An aspartate in a loop, flanked by a lysine and a glycine, marks this site on an Sm domain-containing protein from Candidatus Marsarchaeota. The binder is an antibody Fv.

Target sequence: MKGEKAKVESPTKYIKNALNTQVLVRLKDGSQFVGKLINYDSVMNLILVESKEVDQNGNPQVNLGKVLIRGSNIIFVKVG

Starting design: VH: QITLKESGPTLVKPTQTLTLTCTFSGFSLSTTPKQISWIRQPPGKALEWLASISWSGVKRYNPSLKSRLTVTKDTSKNQVVLTMTNMDPVDTATYYCARSDEGALAYWGQGTLVTVSS VL: DIQMTQSPSSLSTSVGDRVTITCRASQDVLNLLAWYQQKPGKAPKLLIYDATSLQSGVASRFSGSGSGTDFTFTISSLQPEDVATYFCQQHYGSPWTFGQGTKLEIK

Predicted complex (target, then binder):
Amino acid sequence: MKGEKAKVESPTKYIKNALNTQVLVRLKDGSQFVGKLINYDSVMNLILVESKEVDQNGNPQVNLGKVLIRGSNIIFVKVG
Amino acid sequence: QITLKESGPTLVKPTQTLTLTCTFSGFSLSTTPKQISWIRQPPGKALEWLASISWSGVKRYNPSLKSRLTVTKDTSKNQVVLTMTNMDPVDTATYYCARSDEGALAYWGQGTLVTVSS
Amino acid sequence: DIQMTQSPSSLSTSVGDRVTITCRASQDVLNLLAWYQQKPGKAPKLLIYDATSLQSGVASRFSGSGSGTDFTFTISSLQPEDVATYFCQQHYGSPWTFGQGTKLEIK
Repeated sequence: MKGEKAKVESPTKYIKNALNTQVLVRLKDGSQFVGKLINYDSVMNLILVESKEVDQNGNPQVNLGKVLIRGSNIIFVKVG
Repeated sequence: QITLKESGPTLVKPTQTLTLTCTFSGFSLSTTPKQISWIRQPPGKALEWLASISWSGVKRYNPSLKSRLTVTKDTSKNQVVLTMTNMDPVDTATYYCARSDEGALAYWGQGTLVTVSS
Repeated sequence: DIQMTQSPSSLSTSVGDRVTITCRASQDVLNLLAWYQQKPGKAPKLLIYDATSLQSGVASRFSGSGSGTDFTFTISSLQPEDVATYFCQQHYGSPWTFGQGTKLEIK
């Protein structure tokens, strides 16, 4: 991550700008999901739709539809 | 109570295919979004991660061994199966299955020693 | 592959002493690091997850610290039952990799 921490935005503001866009979410266990972000809360629980679990190369493997991802399991969310 | 147990042959000849089964109880992959992993430990050496399979069926393999490994699951039997082809004496190790909780390996089977020799 | 290097490789000390074991990752692994105890002939037992969090049912004398590349495992007051091999594991990158272990003995 760049040193733009001096321009500190709350994680909520950052994720709000990703609403209704496709995101990639990586969990602590190495699993990865792609889907359209439709909701989130202050602890980074996420609701994705049209979601798929993907392999480490980003290739879709399993269609999951609508999923809730608990914020405590997230390593990162890649927006855009 | 969560338990896992490895089963399969303890002696395998070089070039043969090893098939190991992990049978678990106290949870089901159909209702618990966890992963089952296979790890081995050669005598006196470090642990080596081999493969994982997620509750949804997505598989991951150690890249150095990917061509020799297959992991599958049978959720109705609470089983995960590892197949490793073209066994060699250097593959002699204790093989473990484990359930990962958020990536940490929280529950382990007792392990099964597989010896590869002529 | 992310290499995990432990120090020391072995350690002999007295009951009641403070024990410190370090683990260094060749790349940043965030806090995605676990510590395990393994006794001869037994499966590993998870002690610490997320670098610093104590696993349920594990004695409070065990602790972990660090993030990124440098991690420390501590036993605050060594007990006789703590004789074992201890090792770290990262689960940030594929393949998941383990340290080679630190063998702990009592003088």

Binder residues carry the prefix VH or VL, and all others belong to the target. Numbering runs sequentially along each chain, without an antibody scheme. Every structure and outcome here is a computed view of the interface, not a laboratory measurement.

At the start, VH Gln35 and VL Trp96 rest against the loop's Asp29, while VL Asp50 forms a salt bridge with Lys28.

Problem: VH Gln35 hydrogen-bonds to Asp29, and VH Ser56 to Glu53. What happens with threonine in place of VH Gln35 and leucine in place of VH Ser56?

Solution: Predicted binding is reduced, so the starting design remains the current lead. The variant cannot be placed reliably. Leucine's side chain cannot hydrogen-bond and threonine may fall short of Asp29, so either could be responsible.

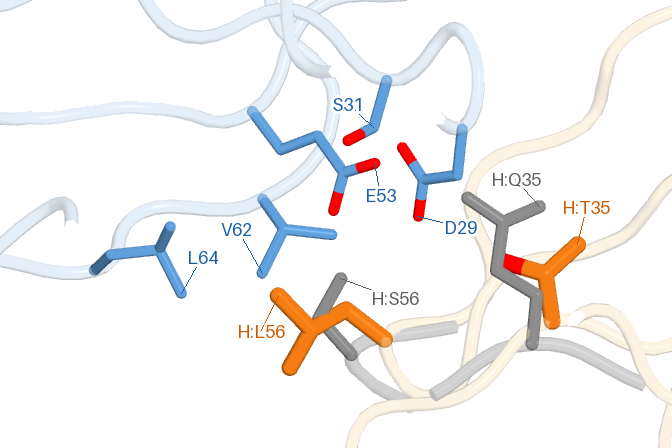
Leucine in place of VH Ser56 and threonine in place of VH Gln35 near Glu53 and Asp29, with old side chains gray, new ones orange and target residues blue. Here and below, any dashes link polar atoms that lie close in one sampled model; the text counts only contacts that most of the models share.

Problem: VL Leu30 grazes Ile75, and VL Ser94 hydrogen-bonds to Gln56. What about arginine in place of VL Leu30 and aspartate in place of VL Ser94?

Solution: Predicted binding is improved, and both are kept. VL Arg30 bonds to the Ile75 backbone. VL Asp94 holds Gln56 and adds a salt bridge with Arg26, although VH Gln35 loses a bond to Asp29. Charge pairing plausibly helps, but neither replacement is tested alone.

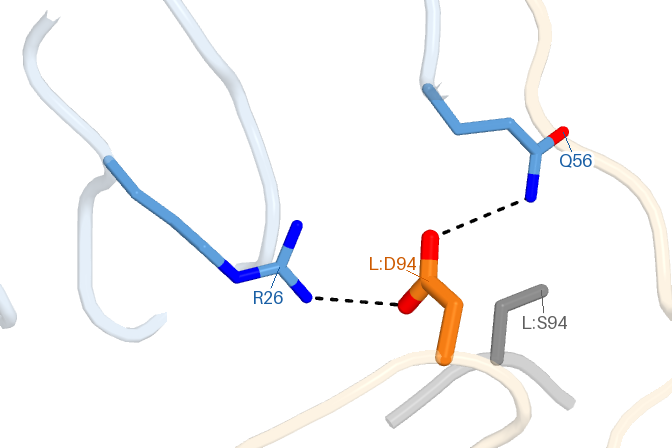
Aspartate in place of VL Ser94, with Arg26 and Gln56.

Problem: VH Arg60 bonds to the backbone of Asp29 and Gly30, the VH Tyr61 backbone bonds to Gln56, and VL Gly93 brushes Arg26. What follows from glutamine, leucine and threonine in their respective places?

Solution: A large predicted loss follows, and the current lead stays. No dependable pose emerges. Losing arginine's hold on the loop is one possible cause.

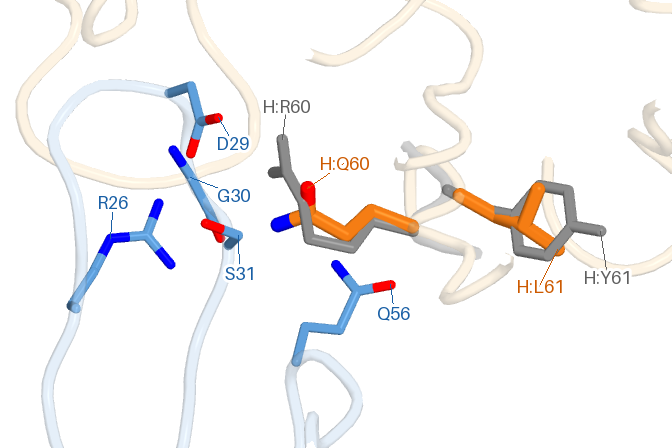
Glutamine in place of VH Arg60 and leucine in place of VH Tyr61, overlaid on the earlier pose near Asp29, Gly30 and Gln56.

Problem: VH Ser100 skims Asp29, while VL Leu32 lies against Lys28 and Ile75. How does glycine in place of VH Ser100 fare alongside arginine in place of VL Leu32?

Solution: The pair is computed to be unfavorable and is dropped. VH Gly100 makes no lasting contact. VL Arg32 keeps the packing but brings positive charge close to Lys28, suggesting repulsion.

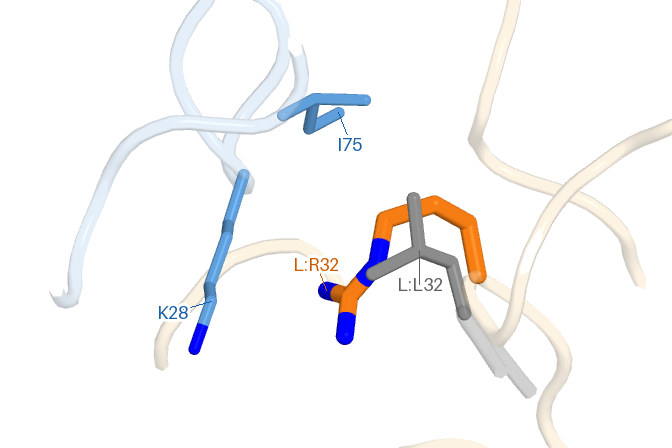
Arginine in place of VL Leu32, with Lys28 and Ile75.

Problem: VL Tyr92 leans on Ile75 and bonds through its backbone to Arg26. What does aspartate in its place do?

Solution: Predicted binding is essentially unchanged, and tyrosine stays. The backbone bond survives. VL Arg30 trades its bond to Ile75 for packing and VH Gln35 regains a bond to Asp29, perhaps offsetting the missing ring.

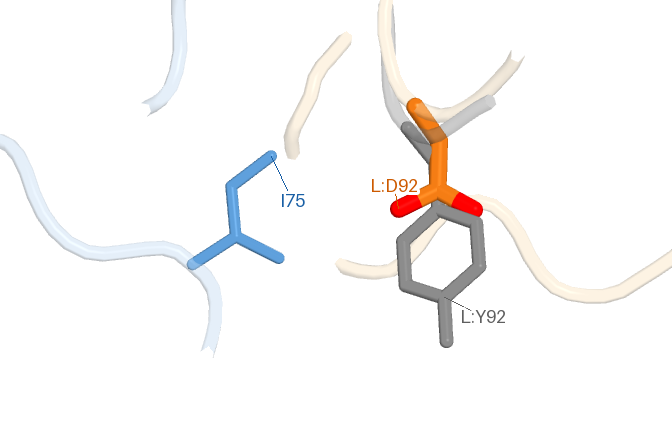
Aspartate in place of VL Tyr92, with Ile75.

Problem: VH Arg60 holds the loop backbone but sits near the like-charged Arg26, and VH Ser100 hardly reaches Asp29. What comes of glutamine in place of VH Arg60 and asparagine in place of VH Ser100?

Solution: Predicted binding is reduced, and neither is kept. VH Gln60 retains the bond to Gly30 and VH Asn100 takes up bonding to the Asp29 backbone, but VL Tyr92 loses its bond to Arg26. Relieving the charge crowding apparently does not cover the costs.

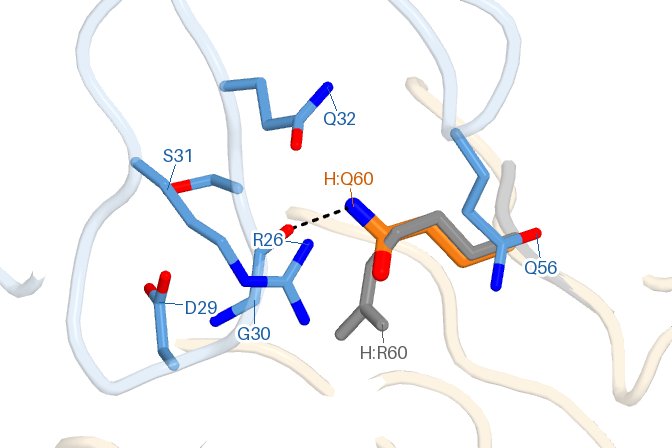
Glutamine in place of VH Arg60, with Arg26, Asp29, Gly30 and Gln56.

Problem: VH Tyr61 bonds through its backbone to Gln56, VH Gly103 grazes Lys28 and Asp29, and VL Asp94 engages Arg26 and Gln56. What if phenylalanine takes the place of the first, and glutamate of the other two?

Solution: The result is a predicted loss, leaving the current lead intact. VH Phe61 and VL Glu94 preserve their predecessors' bonds, and VH Glu103 finds no stable partner. Bonds to Asp29 and Asn73 appear elsewhere, while VL Tyr92 releases Arg26. These mixed changes identify no clear cause.

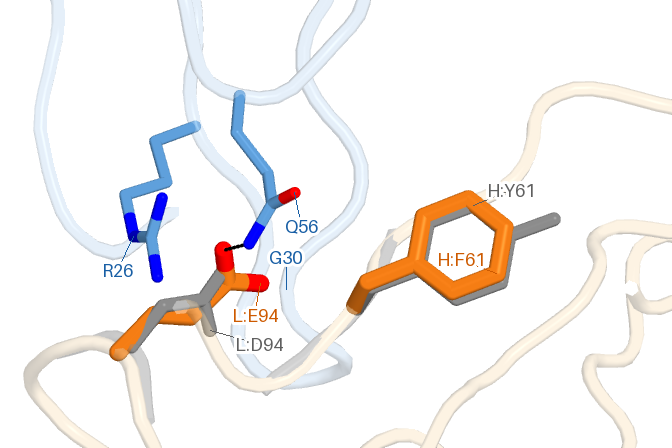
Glutamate in place of VL Asp94 and phenylalanine in place of VH Tyr61, with Arg26 and Gln56.

Problem: VH Gln35 rests on Asp29, and the VH Tyr61 backbone bonds to Gln56. How about tyrosine in place of VH Gln35 and alanine in place of VH Tyr61?

Solution: This variant is computed to be unfavorable and is set aside. VH Tyr35 contacts Asp29 and Ser31, and VH Ala61 keeps the backbone bond. The contacts do not explain the loss, though a ring may be too bulky beside the loop.

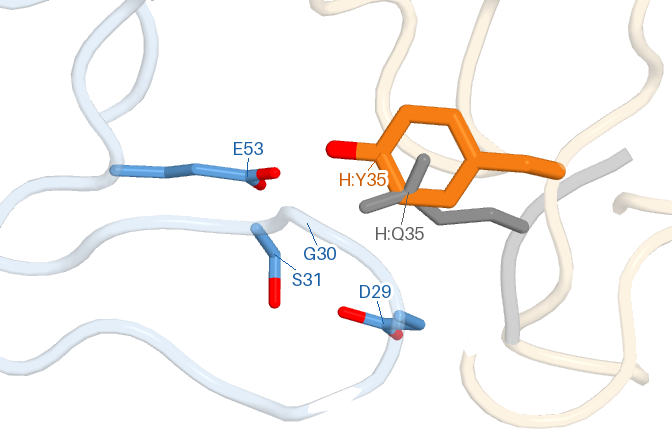
Tyrosine in place of VH Gln35, with Asp29 and Ser31.

Problem: VL His91 hydrogen-bonds to the Lys28 backbone. What is the effect of tyrosine in its place?

Solution: Predicted binding is improved, and VL Tyr91 joins the current lead. It gives up the bond and only brushes Lys28 and Ile75, so its target contacts leave the gain unexplained.

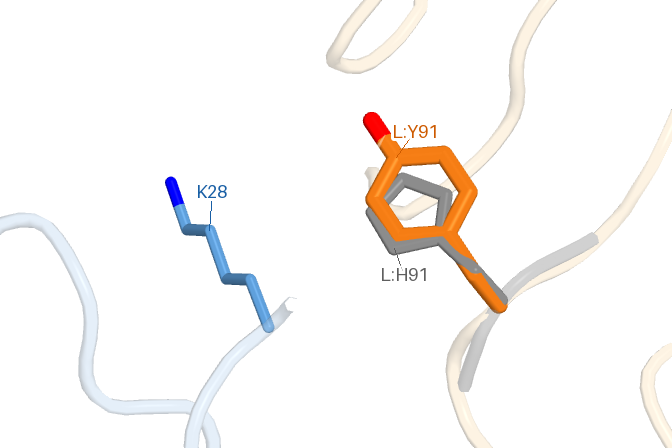
Tyrosine in place of VL His91, with Lys28.

Problem: VH Gln35 lies against Asp29, and VL Gly93 skims Arg26. What happens with asparagine in place of VH Gln35 and serine in place of VL Gly93?

Solution: There is a predicted gain, and both carry forward. VH Asn35 hydrogen-bonds to Asp29 and Ser31, while VL Ser93 still only skims Arg26. The shorter amide may fit the loop better, though its contribution is not isolated.

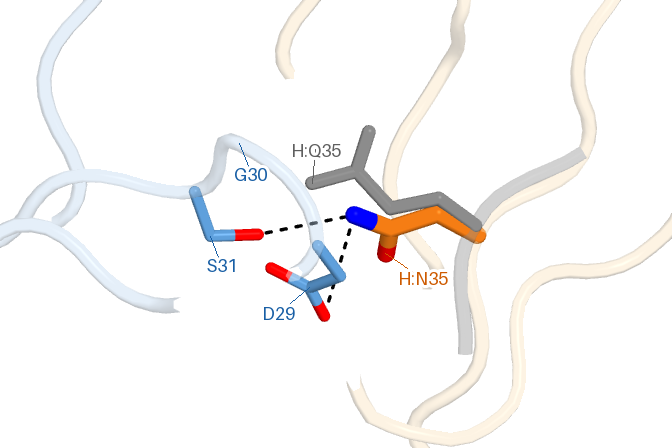
Asparagine in place of VH Gln35, with Asp29, Gly30 and Ser31.

Problem: VH Ser54 hydrogen-bonds to Glu53. How does leucine in its place fare?

Solution: Predicted binding is sharply reduced, so serine stays. VH Leu54 meets Ser31 but cannot bond to Glu53. VH Asn35 loses its bond to Ser31, VH Trp55 its packing with Leu64, and VH Ser56 its packing with Val62. The added bulk probably dislodges these neighbors.

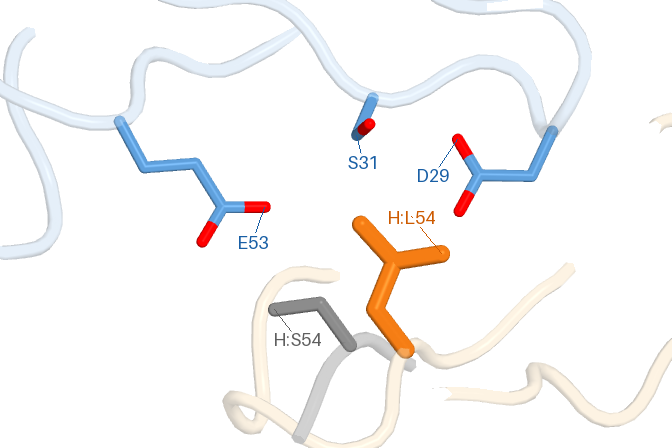
Leucine in place of VH Ser54, with Ser31 and Glu53.

Problem: VH Arg60 bonds to the backbone of Asp29 and Gly30, and VL Ser93 lightly touches Arg26. What about histidine in place of VH Arg60 and isoleucine in place of VL Ser93?

Solution: The predicted loss is large, and both are discarded. VH His60 touches only Gln56, VH Asn35 loses its bond to Asp29, and VL Ile93 stays peripheral. Histidine likely lacks the reach to secure the loop, though isoleucine may share the blame.

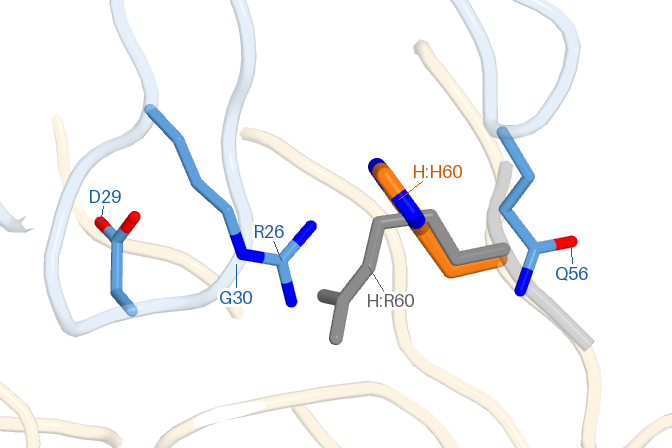
Histidine in place of VH Arg60, with Asp29, Gly30 and Gln56.

Problem: VH Ser100 makes glancing contact with Asp29. What does threonine in its place do?

Solution: Predicted binding is about the same, and serine remains. VH Thr100 sits more snugly against Asp29, which seems to add little.

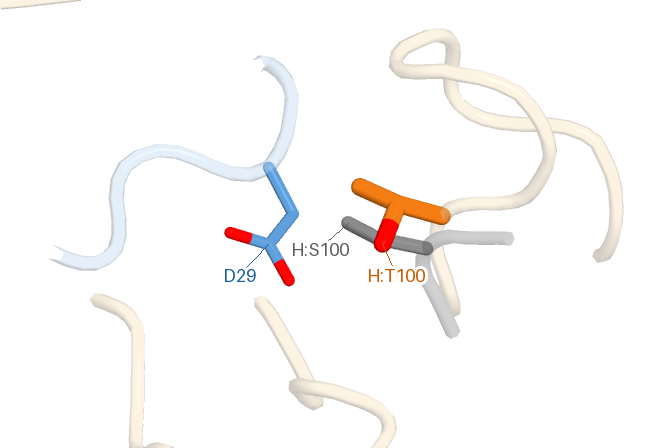
Threonine in place of VH Ser100, with Asp29.

Problem: VL Tyr92 still touches Ile75 and bonds to Arg26, but now lies between VL Tyr91 and VL Ser93. How does aspartate in place of VL Tyr92 fare here?

Solution: Predicted binding is again effectively unchanged, and the current lead stands. The backbone bond to Arg26 persists, while Ile75 loses the ring's packing and its bond from VL Arg30. The ring appears dispensable.

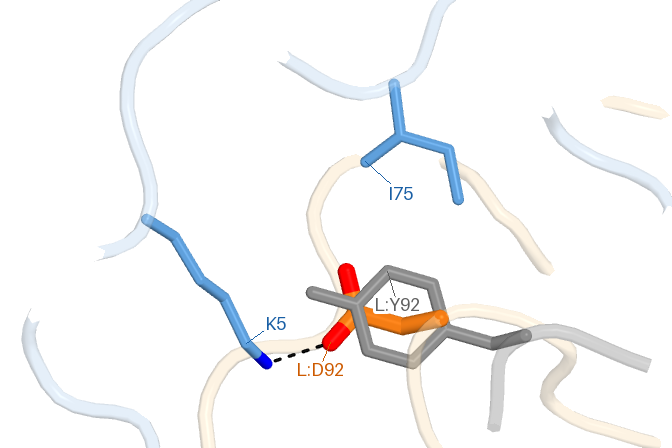
Aspartate in place of VL Tyr92, with Lys5 and Ile75.

Problem: VH Pro33 and VH Asp101 make no consistent target contact, whereas VL Tyr92 meets Arg26 and Ile75. What follows from arginine in place of VH Pro33, glutamate in place of VH Asp101 and aspartate in place of VL Tyr92?

Solution: The combination is computed to be favorable, and all three are kept. Neither new VH residue settles on the target, and VL Asp92 keeps its backbone bond. Bonds from VH Arg60 to Gly30 and VL Arg30 to Ile75 disappear. Since the aspartate alone is neutral, at least one VH replacement presumably contributes, but the contacts do not show how.

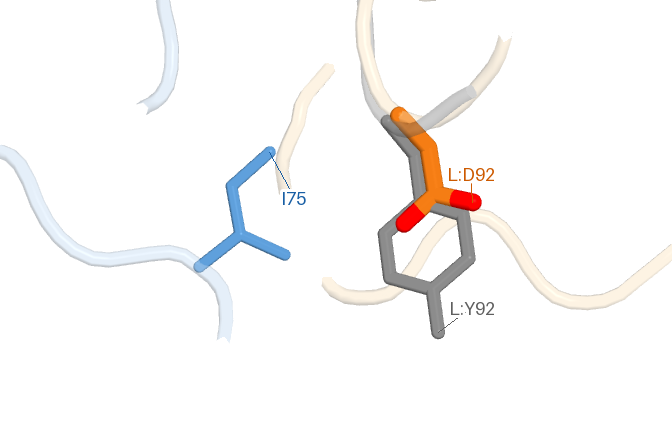
Aspartate in place of VL Tyr92, beside Ile75.

This variant is the best overall, with a confidently modelled interface and a large predicted gain over the start.

Final design: VH: QITLKESGPTLVKPTQTLTLTCTFSGFSLSTTRKNISWIRQPPGKALEWLASISWSGVKRYNPSLKSRLTVTKDTSKNQVVLTMTNMDPVDTATYYCARSEEGALAYWGQGTLVTVSS VL: DIQMTQSPSSLSTSVGDRVTITCRASQDVRNLLAWYQQKPGKAPKLLIYDATSLQSGVASRFSGSGSGTDFTFTISSLQPEDVATYFCQQYDSDPWTFGQGTKLEIK

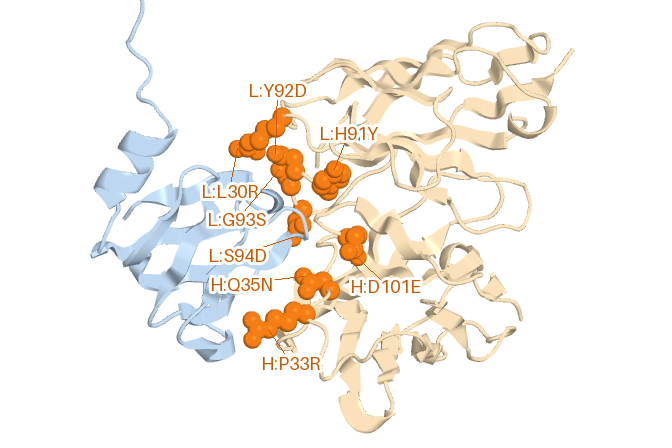
The final complex, with the target pale blue, the binder pale orange and side chains that differ from the start as orange spheres.

The predictions favor a binder that surrounds the Asp29 loop: a short amide at VH Asn35, a long hydrogen-bond donor at VH Arg60, and aromatic rings at VL Trp96 and VL Tyr91. They favor acids opposite the target's positive charges, with VL Asp50 facing Lys28 and VL Asp94 facing Arg26. Small hydroxyl side chains at VH Ser54 and VH Ser56 suit Glu53, while nonpolar VH Trp55, VH Val58 and VL Leu32 cover Leu64, Val62 and Ile75, respectively. VH Tyr61 and VL Asp92 bond through their backbones.

The predictions argue most directly against nonpolar bulk in place of VH Ser54. Shortening VH Arg60 or putting positive charge beside Lys28 also looks unfavorable, although that evidence comes only from combined replacements.